# Designing a nanobody against a SpoVT-AbrB domain-containing protein from Bacillaceae

Target sequence: MWEKYKCKDFSKTGNVTLPNQWRKQFGLVPGRQAEICYDEEAIVIKKPEQNSTNNKRYISEKGAIHIPKEIRDISGIQPHQEFCLFVDEQDKCFILKVV

Starting nanobody, numbered sequentially rather than by an antibody scheme: QVQLVESGGGLVQAGGSLRLSCAASGLTVSRSVTGWFRQAPGKEREFVAAINRYGFPKYADSVKGRFTISRDNSKNTQYLQMNSLKPEDTAVYYCAARERRGASIETGYDYWGQGTQVTVSS

Folding the sequences together gives this model.
Amino acid sequence: MWEKYKCKDFSKTGNVTLPNQWRKQFGLVPGRQAEICYDEEAIVIKKPEQNSTNNKRYISEKGAIHIPKEIRDISGIQPHQEFCLFVDEQDKCFILKVV
Amino acid sequence: QVQLVESGGGLVQAGGSLRLSCAASGLTVSRSVTGWFRQAPGKEREFVAAINRYGFPKYADSVKGRFTISRDNSKNTQYLQMNSLKPEDTAVYYCAARERRGASIETGYDYWGQGTQVTVSS
């Protein structure tokens, strides 16, 4: 089951800071890669699956991750547009939905 | 074996409301994409509404603001609340589900219910 964590404006740089509370639990800590995909009309950020060809980005020292341009284009998310971040503890992923 | 069983269809006057239910077995609704389609006589089956496994709904333009899709995970059931019904909403309504991932939630459904008739009289 997922829960809404926070809504905020999307940054000009395309970066999103992941909530610290779940990073270790999800394997999404600084220096590791996360997998980013557009699935079922939402942006999904999770630990890379074995043999996945989906976009992968390194998590920065501040816990931020870049949303690839390809994913931003498909989702339609723009700088300064409001989005909400959700946490799915069961599937161990973060979910971004444009509001 | 996956089964989807619809209920709640019937005859209602224009402007009225109905609530359709779809009880699932053999799959977990909260881990699936589930939705509703409808088919009027002589027409192709059309998308009505769906909710992705993350809980985000999508609606056909013709039903936005009138229909609401929801889930009760404890009963492994999805619902379609239909308000402000019109004669053109008359159709057989089908519950559908898929477990496979995919970008669109309007297509790719593997499991279908038998359908329930909704008739809206003027």

All structures and effects on binding described here are computed predictions, not laboratory measurements.

## 1. Y54D+R101G+I105T

Q: How does the starting nanobody respond to Y54D+R101G+I105T, which shortens side chains in its CDR2 and CDR3 loops?

A: The mutant is predicted to impair binding. Originally, binder Tyr54 hydrogen-bonds to target Asp39 and rests against target Val44 and Ile95, binder Arg101 forms a salt bridge with that same aspartate, and binder Ile105 contacts target Glu40. The mutant has no reliable placement on the target, and no single swap can be blamed.

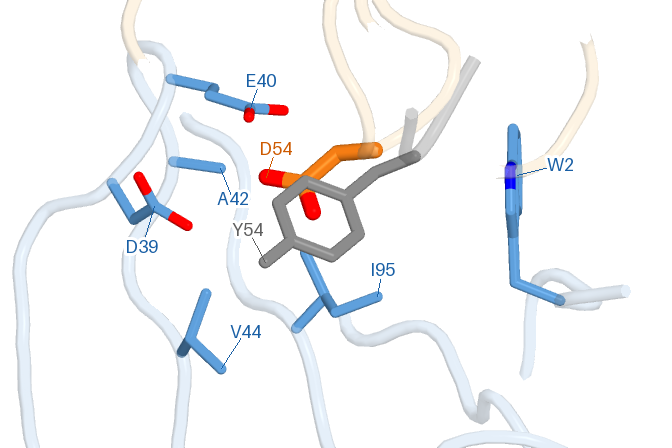
Y54D overlaid on the earlier pose near target Asp39, Val44 and Ile95, with the old side chain gray, the new one orange and target residues blue. Only one of the repeated predictions is pictured each time, with dashes for its possible hydrogen bonds; a bond that most other predictions lack is treated as absent in the text.

## 2. R101L

Q: What does R101L, in CDR3, do alone?

A: Predicted affinity is lower. Leucine cannot reproduce arginine's salt bridge to target Asp39, and no dependable complex emerges. This acidic spot probably prefers a polar partner.

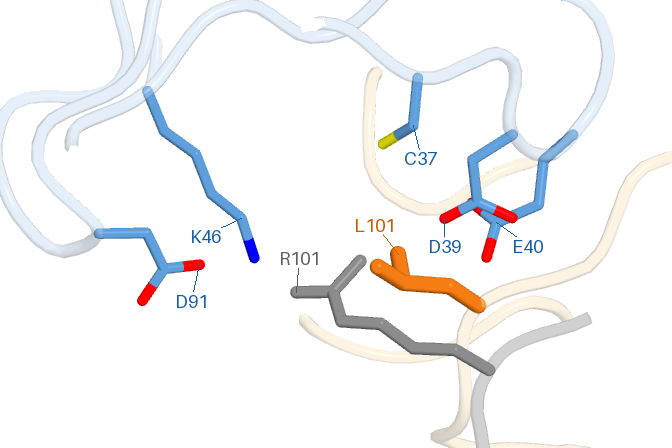
R101L beside target Asp39, Glu40 and Lys46.

## 3. E99T+A103P

Q: How does the CDR3 pair E99T+A103P compare with the start?

A: It comes out ahead in the prediction and becomes the running best. Binder residue 99 has no persistent target contact before or after. Binder Pro103 keeps alanine's backbone hydrogen bonds to target Glu40 and Glu41 and adds packing against target Tyr38. That contact and a stiffer loop could explain the gain, though neither swap is tested alone.

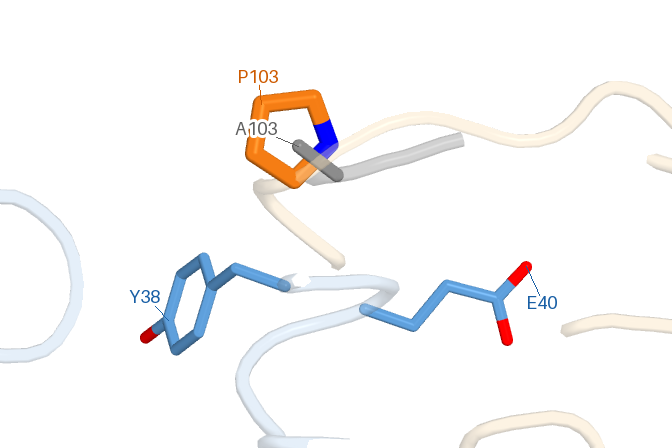
A103P with target Tyr38 and Glu40.

## 4. Y54F+F56M

Q: What happens when Y54F+F56M changes both aromatic residues of CDR2?

A: The pair is predicted to be severely damaging, leaving the binding arrangement uncertain. Phenylalanine at binder position 54 lacks the hydroxyl that bonds to target Asp39. Methionine replaces binder Phe56, whose ring nestles among target Trp2, Phe86, Ile95 and Lys97. Either loss could matter.

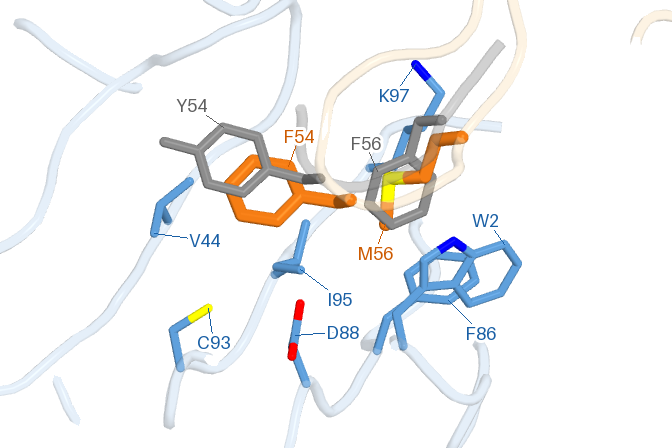
Y54F+F56M among target Trp2, Val44, Phe86, Ile95 and Lys97.

## 5. R100Q+R101L+G102P

Q: How does CDR3 take the consecutive swaps R100Q+R101L+G102P?

A: Predicted affinity is much lower, with no convincing complex. In the running best, Arg100 only grazes target Glu40, but Arg101 pairs with target Asp39, and the Gly102 backbone bonds to both acids. The mutant removes two positive charges, and proline, which lacks a backbone NH, may also disrupt those bonds.

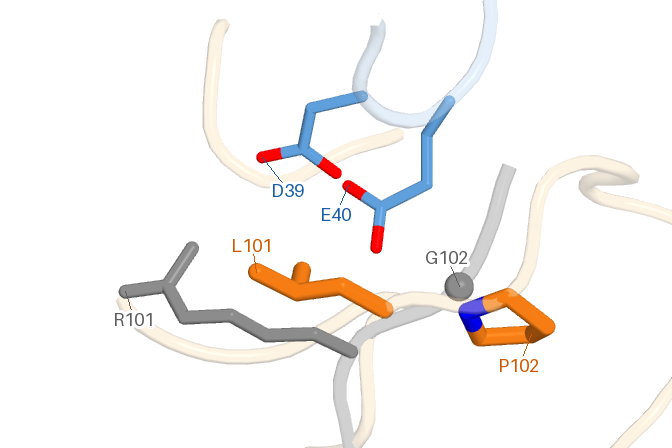
R101L+G102P next to target Asp39 and Glu40.

## 6. G55L+F56M

Q: What is the effect of G55L+F56M in CDR2?

A: It falls behind the running best in the prediction. Binder Gly55 brushes target Trp2, beside the hydrophobic patch that binder Phe56 covers. The mutant cannot be placed with confidence. Leucine may strain a turn suited to glycine, or methionine may fit the patch less well than a flat ring.

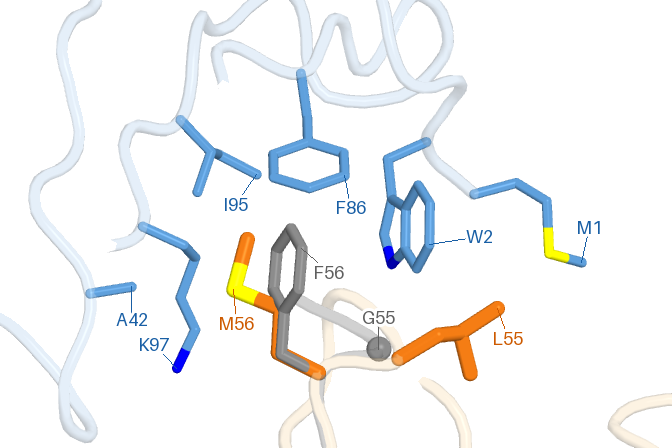
G55L+F56M overlaid on the earlier pose, near target Trp2, Phe86 and Ile95.

## 7. R98Y

Q: What follows from R98Y at the start of CDR3?

A: It is predicted to impair binding greatly, and the docking becomes uncertain. Binder Arg98 makes only glancing contact with target Glu40, so direct contacts do not explain so large an effect. Its charge, or its influence on loop shape, may matter.

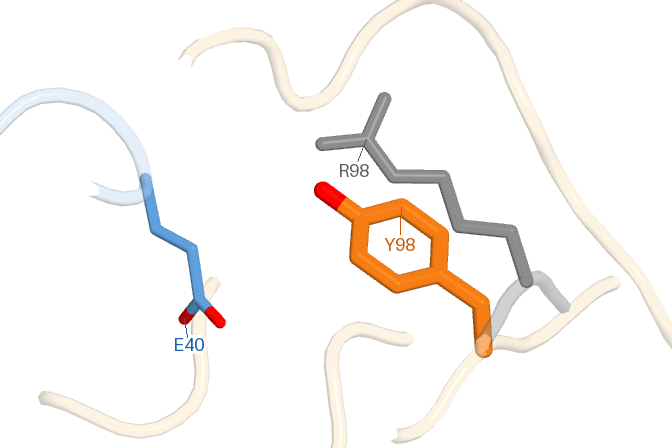
R98Y near target Glu40.

## 8. R53G+Y54I+P103I

Q: How does R53G+Y54I+P103I, spanning CDR2 and CDR3, fare?

A: It comes out far behind in the prediction, without a trustworthy placement. Binder Arg53 holds target Glu40 through a salt bridge, packing and a backbone hydrogen bond, and glycine removes its side chain. The isoleucines replace the tyrosine that bonds to target Asp39 and the proline that meets target Tyr38. These losses cannot be separated.

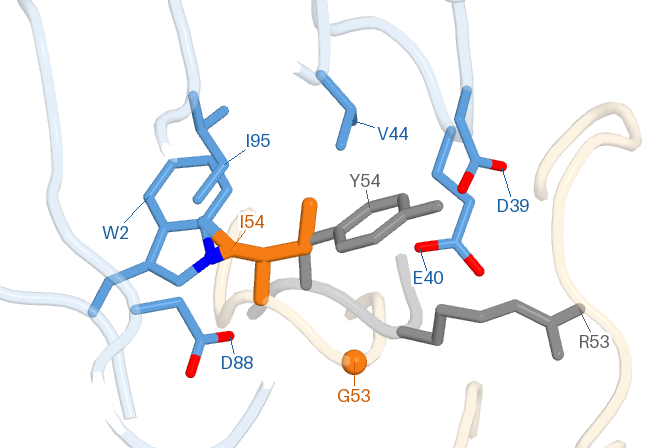
R53G+Y54I with target Trp2, Asp39, Glu40 and Ile95.

## 9. F56L+R101Y

Q: What if F56L+R101Y takes a ring from CDR2 and adds one to CDR3?

A: Predicted affinity drops sharply, and no clear binding mode remains. Leucine offers less surface than phenylalanine to target Trp2, Phe86 and Ile95. Tyrosine can donate a hydrogen bond but cannot replace arginine's salt bridge to target Asp39. Both swaps may contribute.

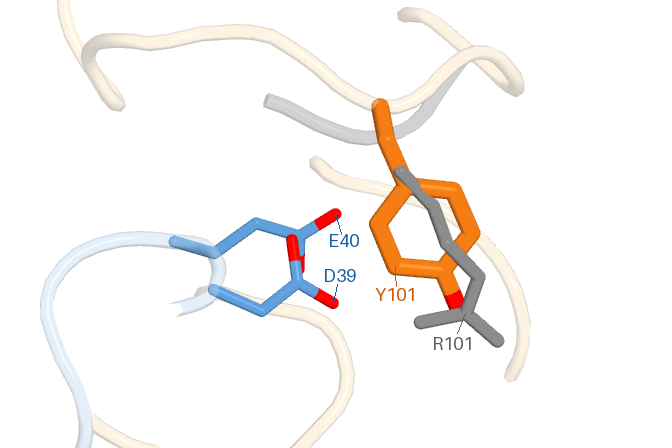
R101Y overlaid on the earlier pose, beside target Asp39 and Glu40.

## 10. N52T

Q: What does N52T do in CDR2?

A: It is predicted to improve binding and joins E99T+A103P in the running best. Binder Thr52 still lies against target Glu40 but gives up asparagine's hydrogen bond to its backbone. Elsewhere, binder Arg98 gains a salt bridge to that glutamate, binder Pro103 loses its backbone bond to it, and binder Glu106 no longer sits near the like-charged target Glu41. The benefit may therefore come indirectly, from better charge pairing.

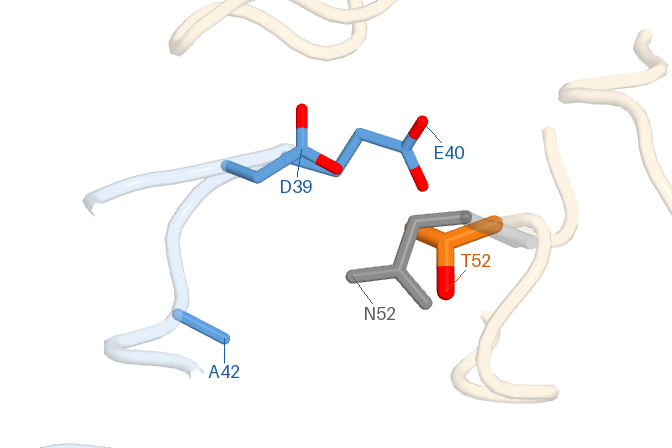
N52T with target Asp39, Glu40 and Ala42.

## 11. S104T

Q: Does the methyl group that S104T adds to CDR3 make a difference?

A: The swap is predicted to be advantageous and is carried forward. Binder Ser104 has no lasting target contact, whereas Thr104 lightly touches target Glu40 and Glu41. Such faint contact explains little, though the branched side chain may steady the loop.

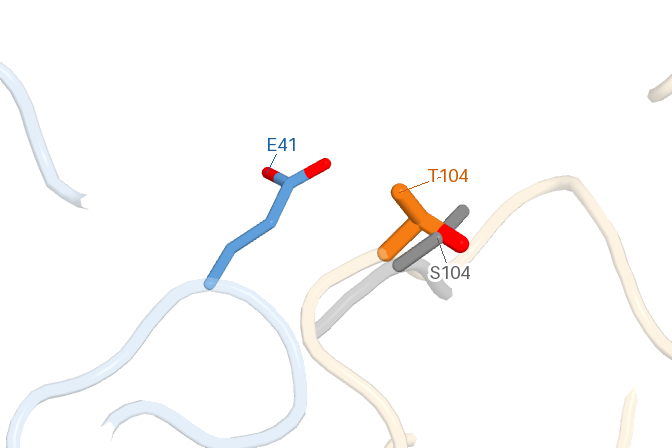
S104T near target Glu41.

## 12. T104N

Q: What about T104N at the same position?

A: Predicted affinity is lower, so threonine stays. Binder Asn104 loses the light contact with target Glu40 and Glu41, and the salt bridge from binder Arg98 to target Glu40 disappears. This suggests that position 104 influences how the rest of CDR3 sits.

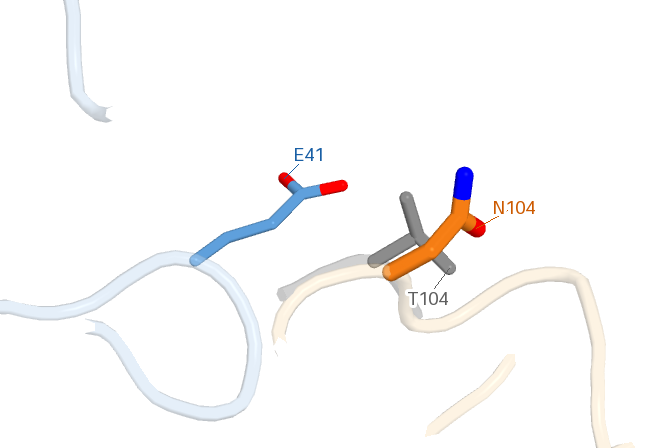
T104N near target Glu41.

## 13. T52P

Q: How does CDR2 respond to T52P?

A: The swap is predicted to be highly damaging. Binder Thr52 rests against target Glu40, while the proline mutant finds no reliable fit. Proline's constrained backbone may distort the loop that presents binder Arg53, Tyr54 and Phe56.

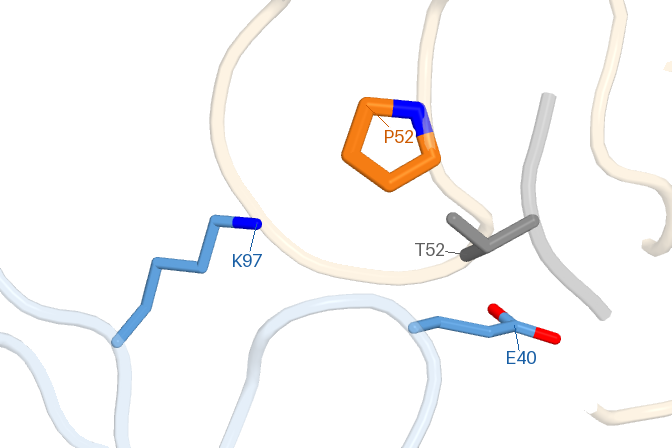
T52P with target Glu40 and Lys97.

## 14. V33H+G55L+I105F

Q: What happens when V33H+G55L+I105F enlarges a residue in each CDR?

A: The mutant trails far behind in the prediction, its placement unresolved. In the running best, Val33 and Ile105 both contact target Glu40, Ile105 also meets target Glu41, and the Gly55 backbone bonds to target Trp2. Crowding is plausible at any of these sites.

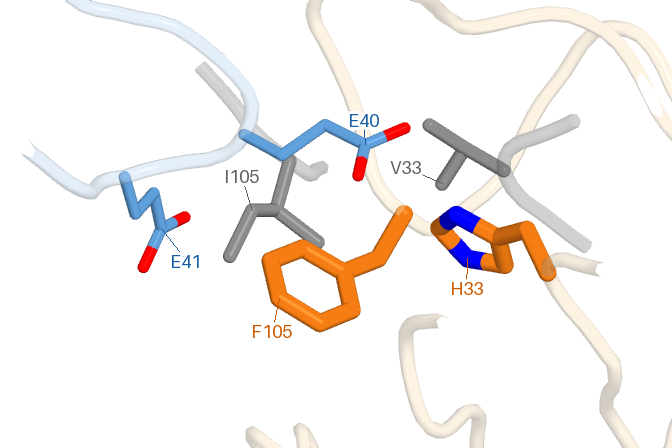
V33H+I105F around target Glu40 and Glu41.

## 15. V33L+T52S+R101H

Q: How does V33L+T52S+R101H, also one swap per CDR, compare?

A: Predicted affinity is higher, and all three swaps enter the running best. Binder Leu33 touches target Glu40 more lightly than valine does, while binder Ser52 preserves the packing there. Binder His101 exchanges the salt bridge to target Asp39 for a hydrogen bond and avoids arginine's like-charge approach to target Lys46. Keeping a polar partner without that repulsion may help, but no swap can be credited individually.

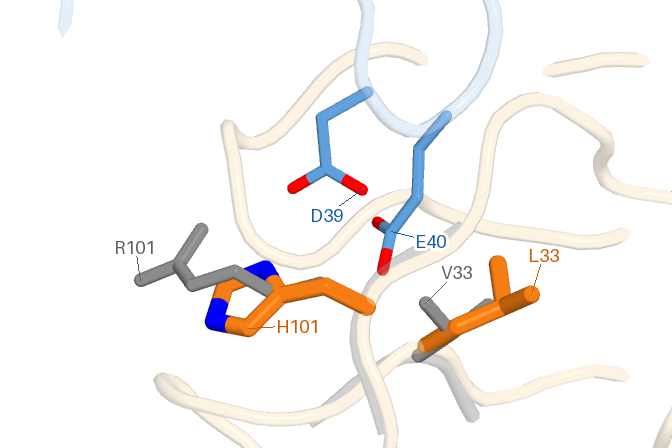
V33L+R101H beside target Asp39 and Glu40.

## 16. Y54L+F56V+H101P

Q: What comes of replacing three aromatic side chains through Y54L+F56V+H101P?

A: Binding is predicted to suffer greatly, and no credible complex forms. Binder Tyr54 and His101 both hydrogen-bond to target Asp39, which their replacements' side chains cannot do. Valine probably also covers less of target Trp2, Phe86 and Ile95 than phenylalanine does.

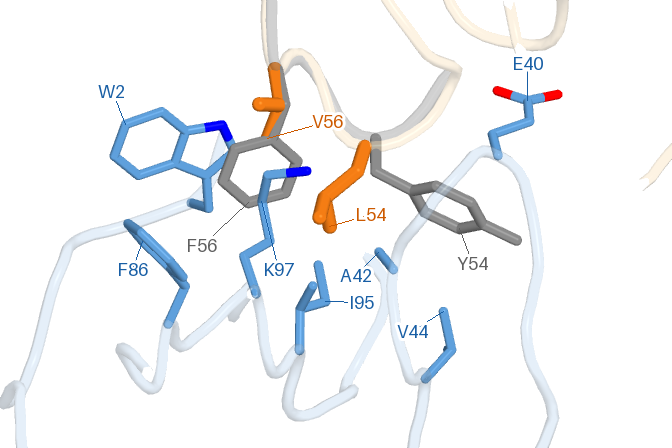
Y54L+F56V overlaid on the earlier pose, among target Trp2, Val44, Phe86 and Ile95.

## 17. Y54L+G55E+R100M

Q: Where does Y54L+G55E+R100M, in CDR2 and CDR3, stand?

A: It is far behind the running best in the prediction. Binder Leu54 keeps the backbone bond to target Trp2 and contact with target Ile95, but loses tyrosine's hold on target Asp39, Glu40 and Val44. Binder Glu55 merely skims target Met1 and Trp2, and binder Met100 loses arginine's faint touch on target Glu40. The missing tyrosine contacts and a more negative binder facing an acidic site are both plausible causes.

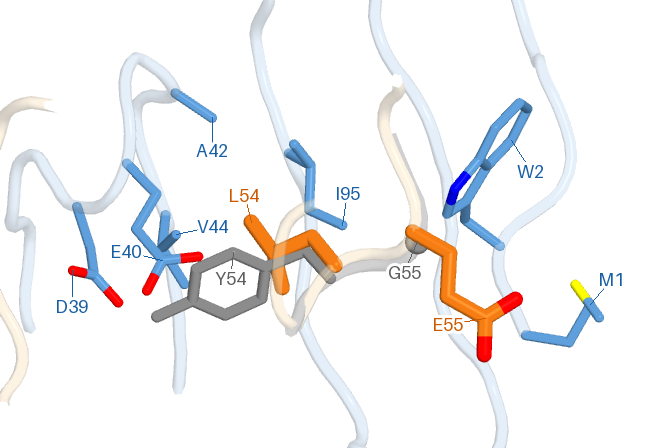
Y54L+G55E with target Met1, Trp2, Asp39, Val44 and Ile95.

## 18. Y54D+P103R

Q: What if Y54D+P103R introduces charges into CDR2 and CDR3?

A: Predicted affinity is far lower, with no settled binding mode. Aspartate would put a negative charge where tyrosine bonds to target Asp39. Arginine replaces binder Pro103, which now lies against target Tyr38 and Ile74, a surface likely to suit a compact nonpolar residue.

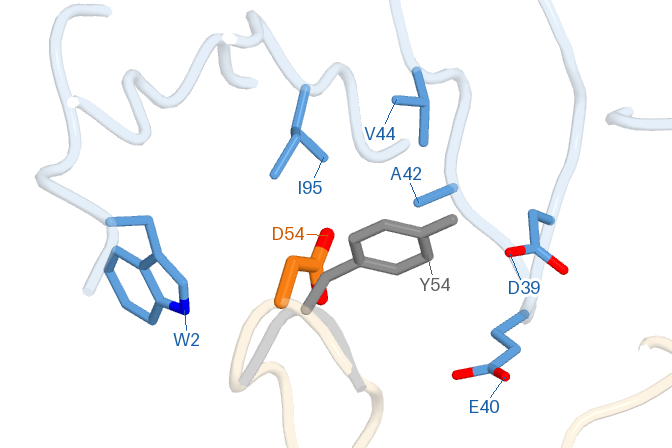
Y54D overlaid on the earlier pose, near target Asp39, Val44 and Ile95.

## 19. I105W

Q: What does I105W do in CDR3?

A: It is predicted to be strongly damaging. Binder Trp105 retains isoleucine's packing against target Glu40 and Glu41 and even adds a hydrogen bond to the Glu40 backbone. The contacts do not account for the loss, although the bulky ring may be hard to accommodate.

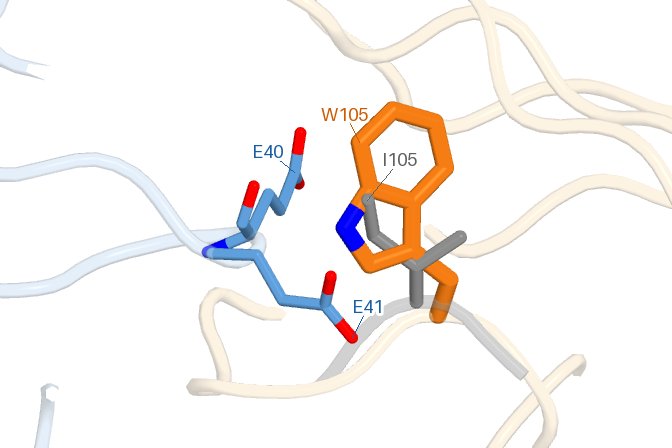
I105W beside target Glu40 and Glu41.

## What this target wants from a binder

The overall best is mutant 15, which carries V33L+N52S+E99T+R101H+A103P+S104T relative to the start. It is predicted to bind far better than the starting nanobody, with a confidently modelled interface.

Final sequence: QVQLVESGGGLVQAGGSLRLSCAASGLTVSRSLTGWFRQAPGKEREFVAAISRYGFPKYADSVKGRFTISRDNSKNTQYLQMNSLKPEDTAVYYCAARTRHGPTIETGYDYWGQGTQVTVSS

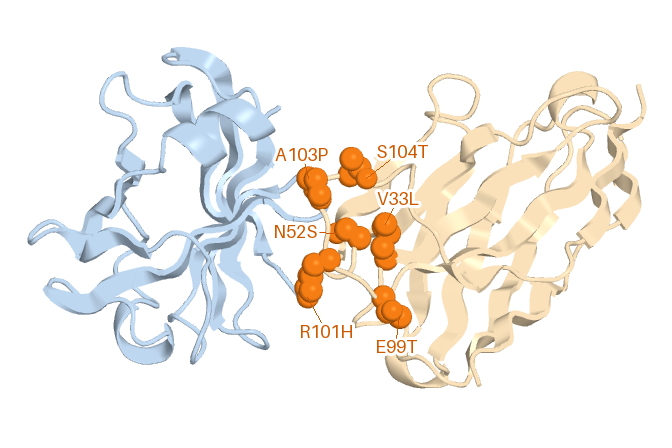
The final complex, with the target pale blue, the binder pale orange and side chains that differ from the start as orange spheres.

The predictions favor a binder that surrounds the target's acidic Asp39, Glu40 and Glu41 while covering the neighboring hydrophobic patch. In CDR2, that means positive Arg53 and Lys58 paired with target Glu40 and Glu41 respectively, and a small serine or threonine at 52. Binder Tyr54 reaches both target Asp39 and the nonpolar Val44 and Ile95, while binder Phe56 lays its ring against target Trp2, Phe86, Ile95 and Lys97.

In CDR3, they favor histidine or arginine at 101 as a polar partner for target Asp39, Gly102 for backbone hydrogen bonds, and Pro103 against target Tyr38 and Ile74. Branched, moderately sized Thr104 and Ile105 complete the binder's contact with the two glutamates.

The predictions argue against leucine at binder position 101, proline at 52, tyrosine at 98, asparagine at 104 and tryptophan at 105. Every mutant that alters binder Tyr54, Gly55 or Phe56 also falls behind, so the predictions favor keeping that stretch intact, although none of those swaps is tested alone.